Minibinder variants against a Corynebacterium YbjN domain-containing protein

The target was a YbjN domain-containing protein from Corynebacterium.

Target sequence, possibly a single domain: MSHNNVDPFQLFGELSFPAVTVQRTAKQLCTPELNMAPVENPDFPDSLSGKLNNLDWVISVAEDLIKLECILPTTLSYEDVAQVLQVITNEHNASAFDGRALLGQTEEGMIELRGDASFVTAAGMNDDQLFHALNLAIIAAQDALFSSLDRFNAFALAVKEADEQGGN

Starting binder sequence: GYYVSVHFEFFAKDNYGVAFGQFGKLIENESEIEETIEELKQKFEEYLEKVKNDPEFSNKYDVFHPKIAVEVEPQ

The predicted pose of the binder on its target:
């Protein structure tokens, strides 16, 4: 008798709690507390999309990780400000670790700011852990995005004030 | 380029919550990936020692059984 025809995942990744699935994640995101109303995409069955806080969200539910990404298209010209924004997002990511800021470009050549956060699911999660992780990830991703925008706005204001003082 | 990250997670001892984060770095060349993973793992080990010695954190979270995942994202 082949005694050990065991799923290799179970040998190497012992679950402490129930497996995290796209369906369990979507159910949590639909709660009034998280309020995202996620939509499944049949072409990408491990992915959800939604809207919250005037941001577009993409949620990826992989076997060992969940990643939440929020996306904000802007009217800032990529050519004009990408270098500064890249410095700002890199500095955020070097000093903070619960969410990261990312820089993208729209088809129109404008800055597209992104924030994301990820957490490990390989050991499973109960419903309270999953809710708590999703809530923290939403906050962390948003904070990464908006703090980078706030730092850019503060930089832009400081440059404007320095030019006005030098010009006076 | 590639975004390389080491994700980490601690379960709260009361089984209610989690603490998580990542150390990451944007690199240009595929040949740098393995070195970058090791650099980020070392950064995590330094952070782990810090939280093991922080009673406020270590009383709440199981700092001796972190959950880890490595991610490499093409950019």
């Amino acid at each position: 008798m082949s005694h050990n025809n065991v799923d290799p995942f179970q040998l190497f990744g012992e679950l402490s709690f129930p497996a995290v699935t796209v369906q369990r994640t979507a159910k949590q995101l639909c709660t009034p507390e998280l309020n995202m109303a996620p939509v499944e995409n049949p072409d990408f069955p491990d992915s959800l999309s939604g809207k919250l806080n005037n941001l577009d969200w993409v949620i990826s539910v992989a076997e060992d990780l969940i990643k939440l990404e929020c996306i904000l298209p802007t009217t800032l010209s990529y050519e004009d400000v990408a270098q500064v924004l890249q410095v700002i997002t890199n500095e955020h990511n070097a000093s903070a670790f619960d969410g990261r800021a990312l820089l993208g470009q729209t088809e129109e050549g404008m800055i597209e700011l992104r924030g994301d956060a990820s957490f490990v699911t390989a050991a499973g999660m109960n419903d309270d852990q999953l809710f708590h992780a999703l809530n923290l990830a939403i906050i962390a991703a948003q904070d990464a995005l908006f703090s980078s925008l706030d730092r850019f706005n503060a930089f832009a204001l400081a440059v404007k004030e320095a030019d006005e003082q030098g010009g006076n | 380029g590639y975004y390389v990250s080491v994700h980490f997670e601690f379960f709260a001892k009361d089984n209610y919550g989690v603490a998580f984060g990542q150390f990451g770095k944007l690199i240009e060349n595929e040949s740098e990936i393995e070195e970058t993973i090791e650099e980020l793992k070392q950064k995590f080990e330094e952070y782990l020692e810090k939280v093991k010695n922080d009673p406020e954190f270590s009383n709440k979270y199981d700092v001796f059984h972190p959950k880890i995942a490595v991610e490499v994202e093409p950019q």

Every structure and binding outcome here came from computational prediction rather than measurement.

Trial 1. Benchmarked against the starting design, the F20H variant ranked far lower for predicted binding. Phe20, on the binder's second strand, had packed against target Phe119, Ala133, Leu136 and Ala137. Histidine kept those neighbours and added hydrogen bonds to target Asp98 and the Ala133 backbone, while binder Tyr3 reached target Leu102. These gains probably could not repay the cost of putting a polar ring in a hydrophobic patch.

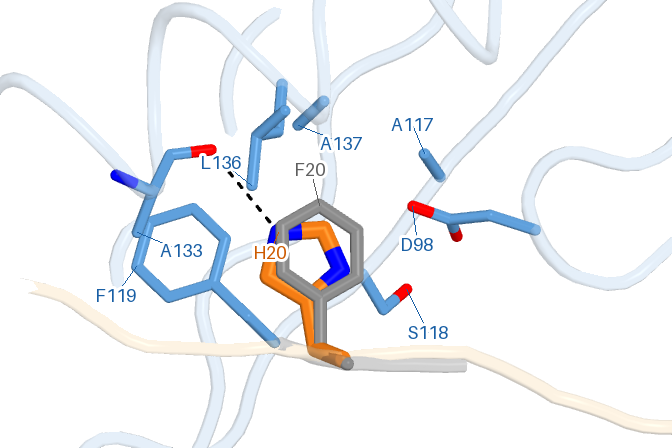
F20H beside target Asp98, Phe119, Ala133 and Leu136, with the old side chain gray, the new one orange and target residues blue. Throughout, dashed lines are the polar contacts of just the one model drawn; the description keeps to bonds found in a majority of the models.

Trial 2. With F8Y and F20A in the binder, the complex was predicted to form far less readily. The variant could not be placed reliably on the target. First-strand Phe8, which had rested against target Phe97, gained a hydroxyl, while position 20 lost its ring. Leaving the hydrophobic patch unfilled was a plausible cause, though the edits were not separated.

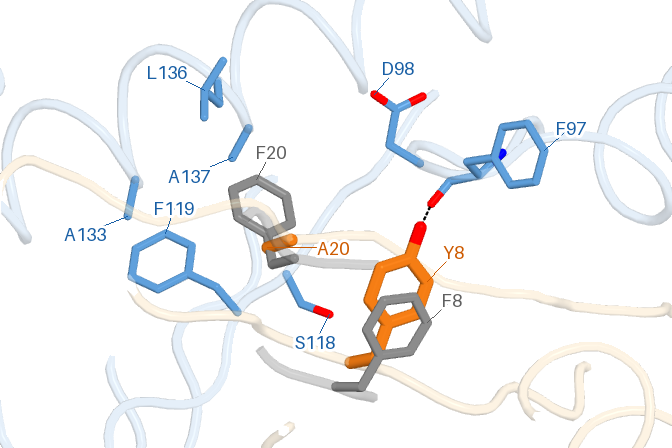
F8Y and F20A with target Phe97, Phe119, Ala133 and Leu136.

Trial 3. For F20Y, the call was that predicted binding was sharply down. No dependable bound structure emerged. As the edit added only a hydroxyl, the site around target Phe119 seemed to lack either the room or the polar partner to accommodate it.

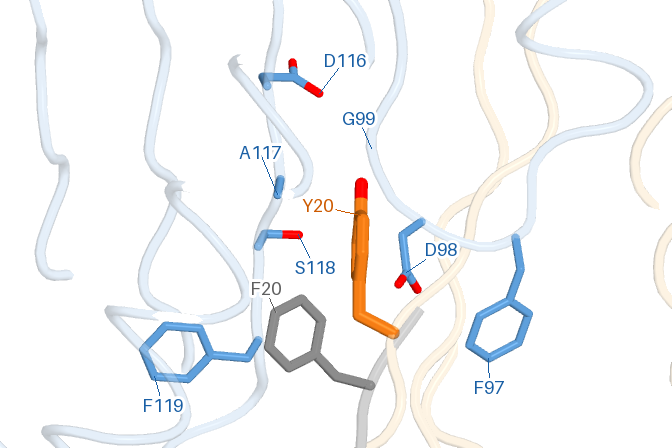
F20Y near target Phe97, Asp98, Ser118 and Phe119.

Trial 4. F11Y and Q22R, compared with the starting design, produced much looser predicted binding. First-strand Phe11 had contacted target Phe17, Ala123 and Gln129, and second-strand Gln22 had made a backbone-to-backbone hydrogen bond with target Phe97. A long, charged arginine might have disturbed that pairing, but the variant's position was too uncertain to show what either edit did.

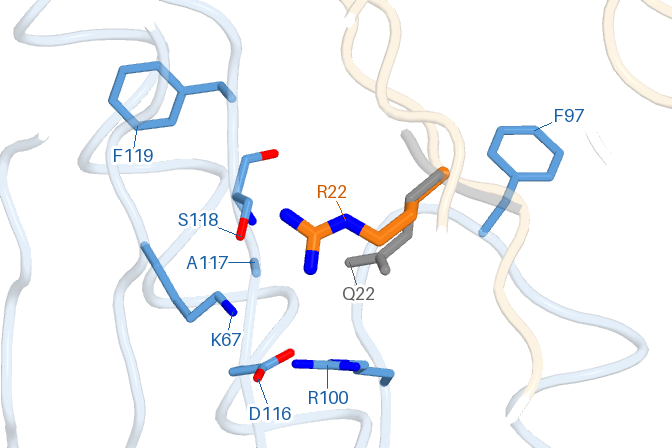
Q22R, overlaid on the earlier design's pose, with target Phe97, Arg100 and Asp116.

Trial 5. Set against the starting design, the variant with F8M and N15S ranked far lower for computed binding. Methionine removed the aromatic ring that had met target Phe97. Serine shortened a loop residue that had touched target Phe17 and hydrogen-bonded through its backbone to target Asn126. Without a trustworthy model of the complex, either change could have been responsible.

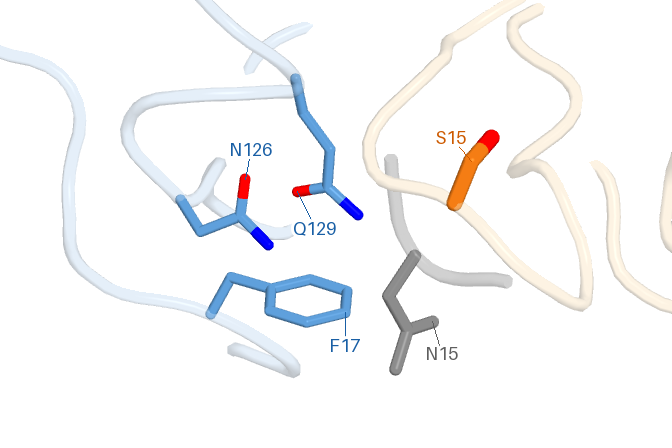
N15S, overlaid on the earlier design's pose, with target Phe17, Asn126 and Gln129.

Trial 6. When the binder underwent H7A and Y16N, its complex was expected to form less readily. First-strand His7 had packed against target Leu65, whereas alanine held no steady contact. In the loop, Tyr16 had leaned on target Asp128, but asparagine only grazed that residue and His132. Binder Glu71 also lost its salt bridge to target Lys67, although binder Tyr3 picked up target Leu102. The lost packing and charge pairing may both have contributed.

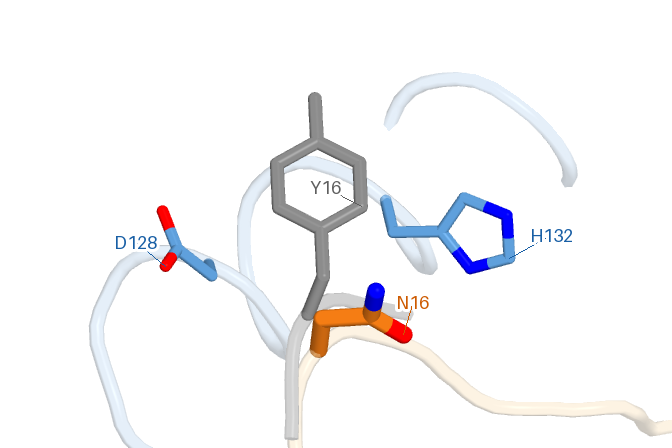
Y16N beside target Asp128 and His132.

Trial 7. The prediction for Y3A and G21E was that binding was steeply down. Alanine removed the first-strand ring that had lain against target Arg100. Second-strand Gly21 had skimmed target Phe97 and Asp98, so glutamate there may have caused crowding or charge repulsion. No reliable complex was available to check either idea, and the starting design remained the best design so far.

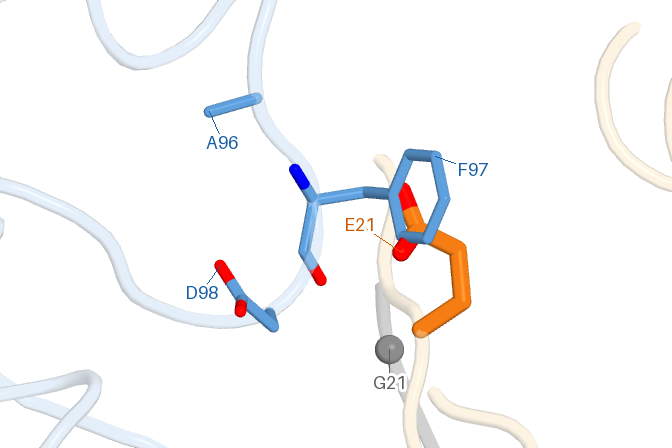
G21E, overlaid on the earlier design's pose, with target Ala96, Phe97 and Asp98.

Trial 8. F11Y and E73L, compared with the starting design, produced tighter predicted binding, and both were carried forward. Tyr11 still packed against target Phe17 and Gln129 and added a hydrogen bond to the target's Gly124 backbone. On the third strand, Leu73 gave up glutamate's salt bridges to target Lys67 and Arg100 and made only glancing contact. Binder Ser5 and Glu71 now engaged Arg100 by a hydrogen bond and a salt bridge respectively, and binder His7 met target Ser118. Neither edit could be credited alone, but the result cast suspicion on Q22R in trial 4.

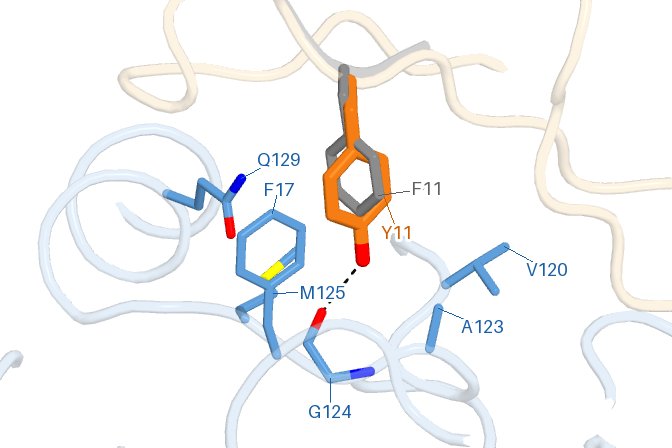
F11Y with target Phe17, Ala123, Gly124 and Gln129.

Trial 9. Benchmarked against the best design so far, the variant with F20Q and Q22Y ranked far lower for predicted binding. Its placement on the target was unresolved. Glutamine put a polar amide where Phe20 had met the hydrophobic patch, and tyrosine added bulk near target Phe97 and Arg100. The earlier edits at position 20 suggested that losing phenylalanine could have been enough.

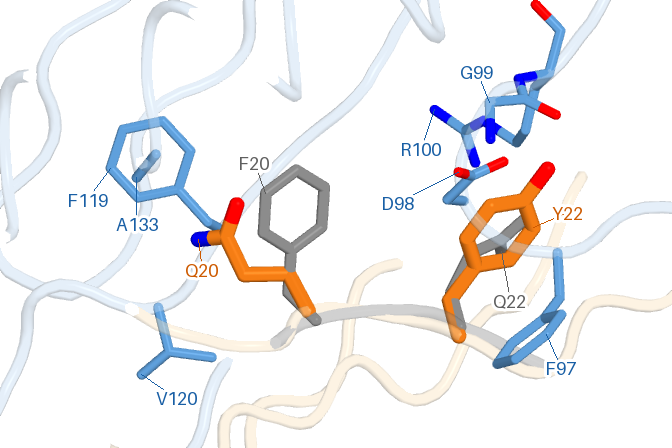
F20Q and Q22Y, overlaid on the earlier design's pose, with target Phe97, Arg100, Phe119 and Ala133.

Trial 10. With Y11D and K67L, the complex was predicted to form far less readily. Aspartate replaced the ring beside target Phe17 with a short, charged group, and leucine replaced the binder's third-strand Lys67, which had lain against target Val120 and Ala123. A carboxylate on this largely nonpolar surface may have been costly, but no credible bound arrangement emerged to distinguish the edits.

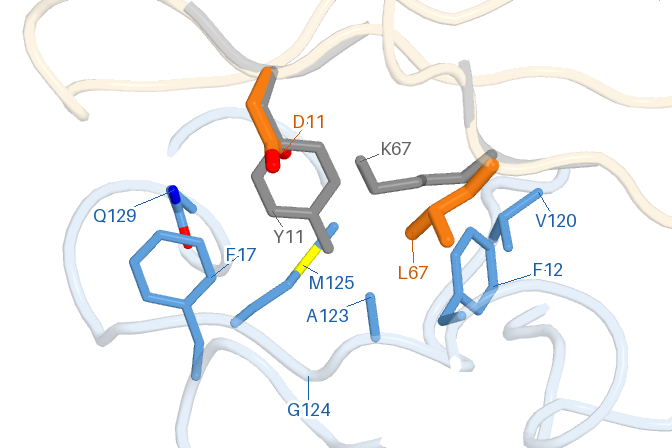
Y11D and K67L, overlaid on the earlier design's pose, with target Phe17, Val120, Ala123 and Gly124.

Trial 11. For V70K and E71R, both on the third strand, the call was that computed binding was far down. The new contacts could not be established. Binder Glu71 had formed salt bridges with target Lys67 and Arg100, so arginine probably turned attraction into repulsion. Val70 had made no consistent target contact, though lysine there might have unsettled the binder's own fold.

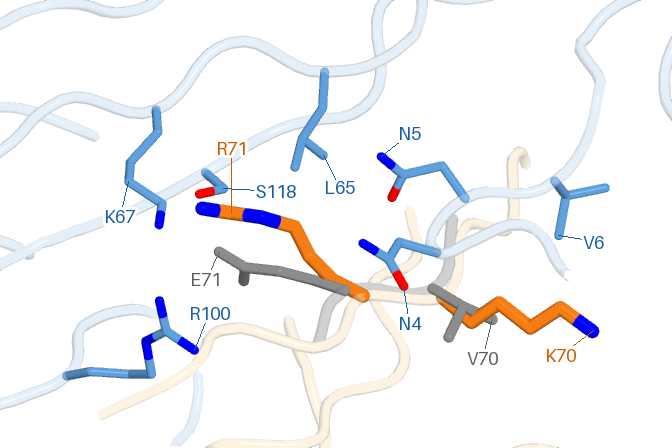
V70K and E71R, overlaid on the earlier design's pose, with target Leu65, Lys67 and Arg100.

Trial 12. E9L, compared with the best design so far, produced tighter predicted binding and was carried forward. First-strand Glu9 had packed against target Val120 and hydrogen-bonded to its backbone, and leucine kept only the packing. Binder Tyr11 gained contact with target Ala123 and binder Ala69 with Val120, while binder His7 left target Ser118. A hydrophobic side chain likely suited this spot because it avoided partly burying a charge.

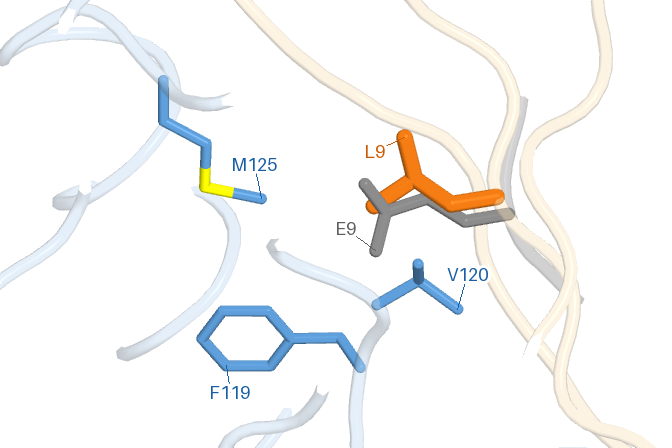
E9L with target Phe119, Val120 and Met125.

Trial 13. Set against the best design so far, the V18Y variant ranked far lower for modelled binding. Second-strand Val18 had fitted against Gln129 and Ala133 on a target helix, with a backbone hydrogen bond to His132. Tyrosine packed against target His132, Ala133 and Leu136 and hydrogen-bonded to the backbones of the first two. However, binder Phe20 lost contact with Ala133, and binder Asn15 lost its bond to target Asn126. The larger ring apparently made its contacts by displacing its neighbours.

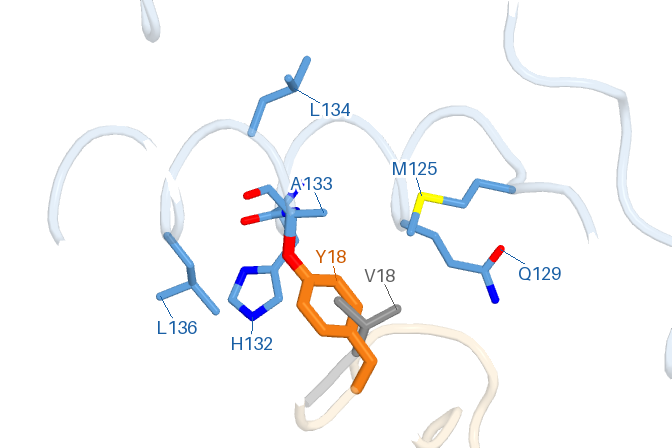
V18Y with target Gln129, His132, Ala133 and Leu136.

Trial 14. When the binder underwent L26N, its complex was expected to form about as readily, and the edit was not kept. Second-strand Leu26 had only brushed target Asn90, and asparagine made no lasting contact, consistent with a peripheral position. Binder Ser5 and Glu71 lost their links to target Arg100, while Glu71 gained packing against target Leu65, with little net effect.

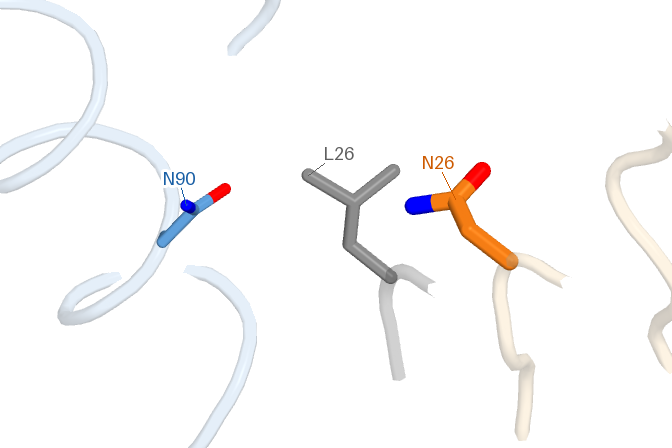
L26N beside target Asn90.

Trial 15. The prediction for Q22P and A69V was that binding was sharply down. Proline lacks a backbone amide hydrogen and tends to distort strands, so it may have broken the pairing of position 22 with target Phe97. Valine also enlarged third-strand Ala69, which had sat against target Val120. The variant had no well-defined bound position, leaving both explanations open.

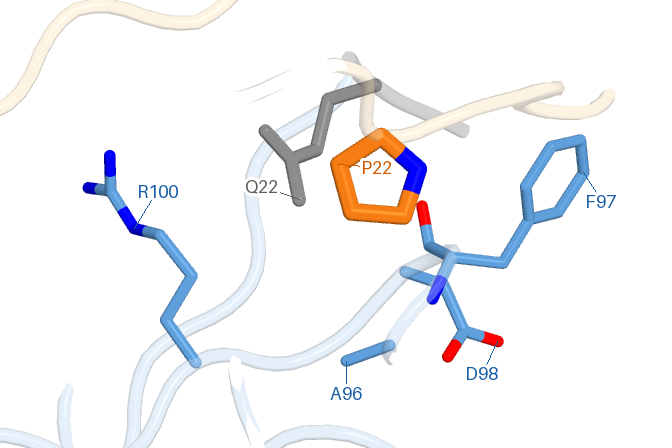
Q22P, overlaid on the earlier design's pose, with target Ala96, Phe97, Asp98 and Arg100.

Trial 16. Y11P and Y16K, compared with the best design so far, produced roughly equivalent predicted binding and were not kept. Pro11 lost tyrosine's packing and its hydrogen bond to target Gly124, retaining only a faint contact with target Gln129. Lys16 grazed target Asp128, Gln129 and His132, where Tyr16 had packed against Asp128. The contacts did not explain why these losses cost so little.

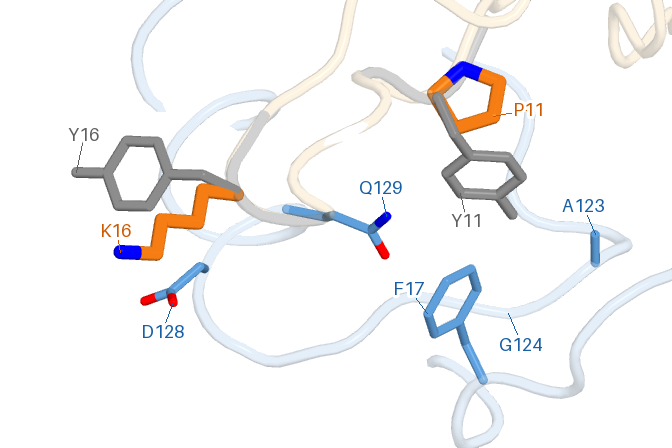
Y11P and Y16K with target Phe17, Gly124, Asp128 and Gln129.

The best design overall came from trial 12 and carried E9L, F11Y and E73L. It ranked far above the starting design for predicted binding, and its interface was modelled with confidence.

Final binder sequence: GYYVSVHFLFYAKDNYGVAFGQFGKLIENESEIEETIEELKQKFEEYLEKVKNDPEFSNKYDVFHPKIAVEVLPQ

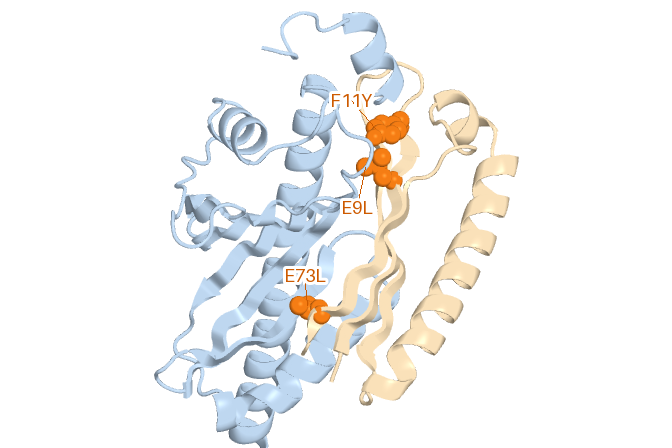
The whole final complex, with the target pale blue, the binder pale orange and the side chains changed by E9L, F11Y and E73L as orange spheres.

The predictions favored a binder that laid hydrophobic strand residues against this target. The clearest preference was for phenylalanine at position 20, facing target Phe119, Ala133, Leu136 and Ala137. Single edits also favored compact valine over tyrosine at 18, and leucine over glutamate at 9, beside target Val120.

Paired edits gave less direct support for keeping Phe8 and the Gln22 backbone against target Phe97, glycine at 21, and an acidic residue at 71 facing target Lys67 and Arg100. Tyr11 and Leu73 were favored together, although the rings at 11 and 16 were dispensable in one combination. The changes to avoid were smaller or more polar side chains at 20 and a bulky ring at 18, and probably also aspartate at 11, large side chains or proline at 22, and positive charge at 71.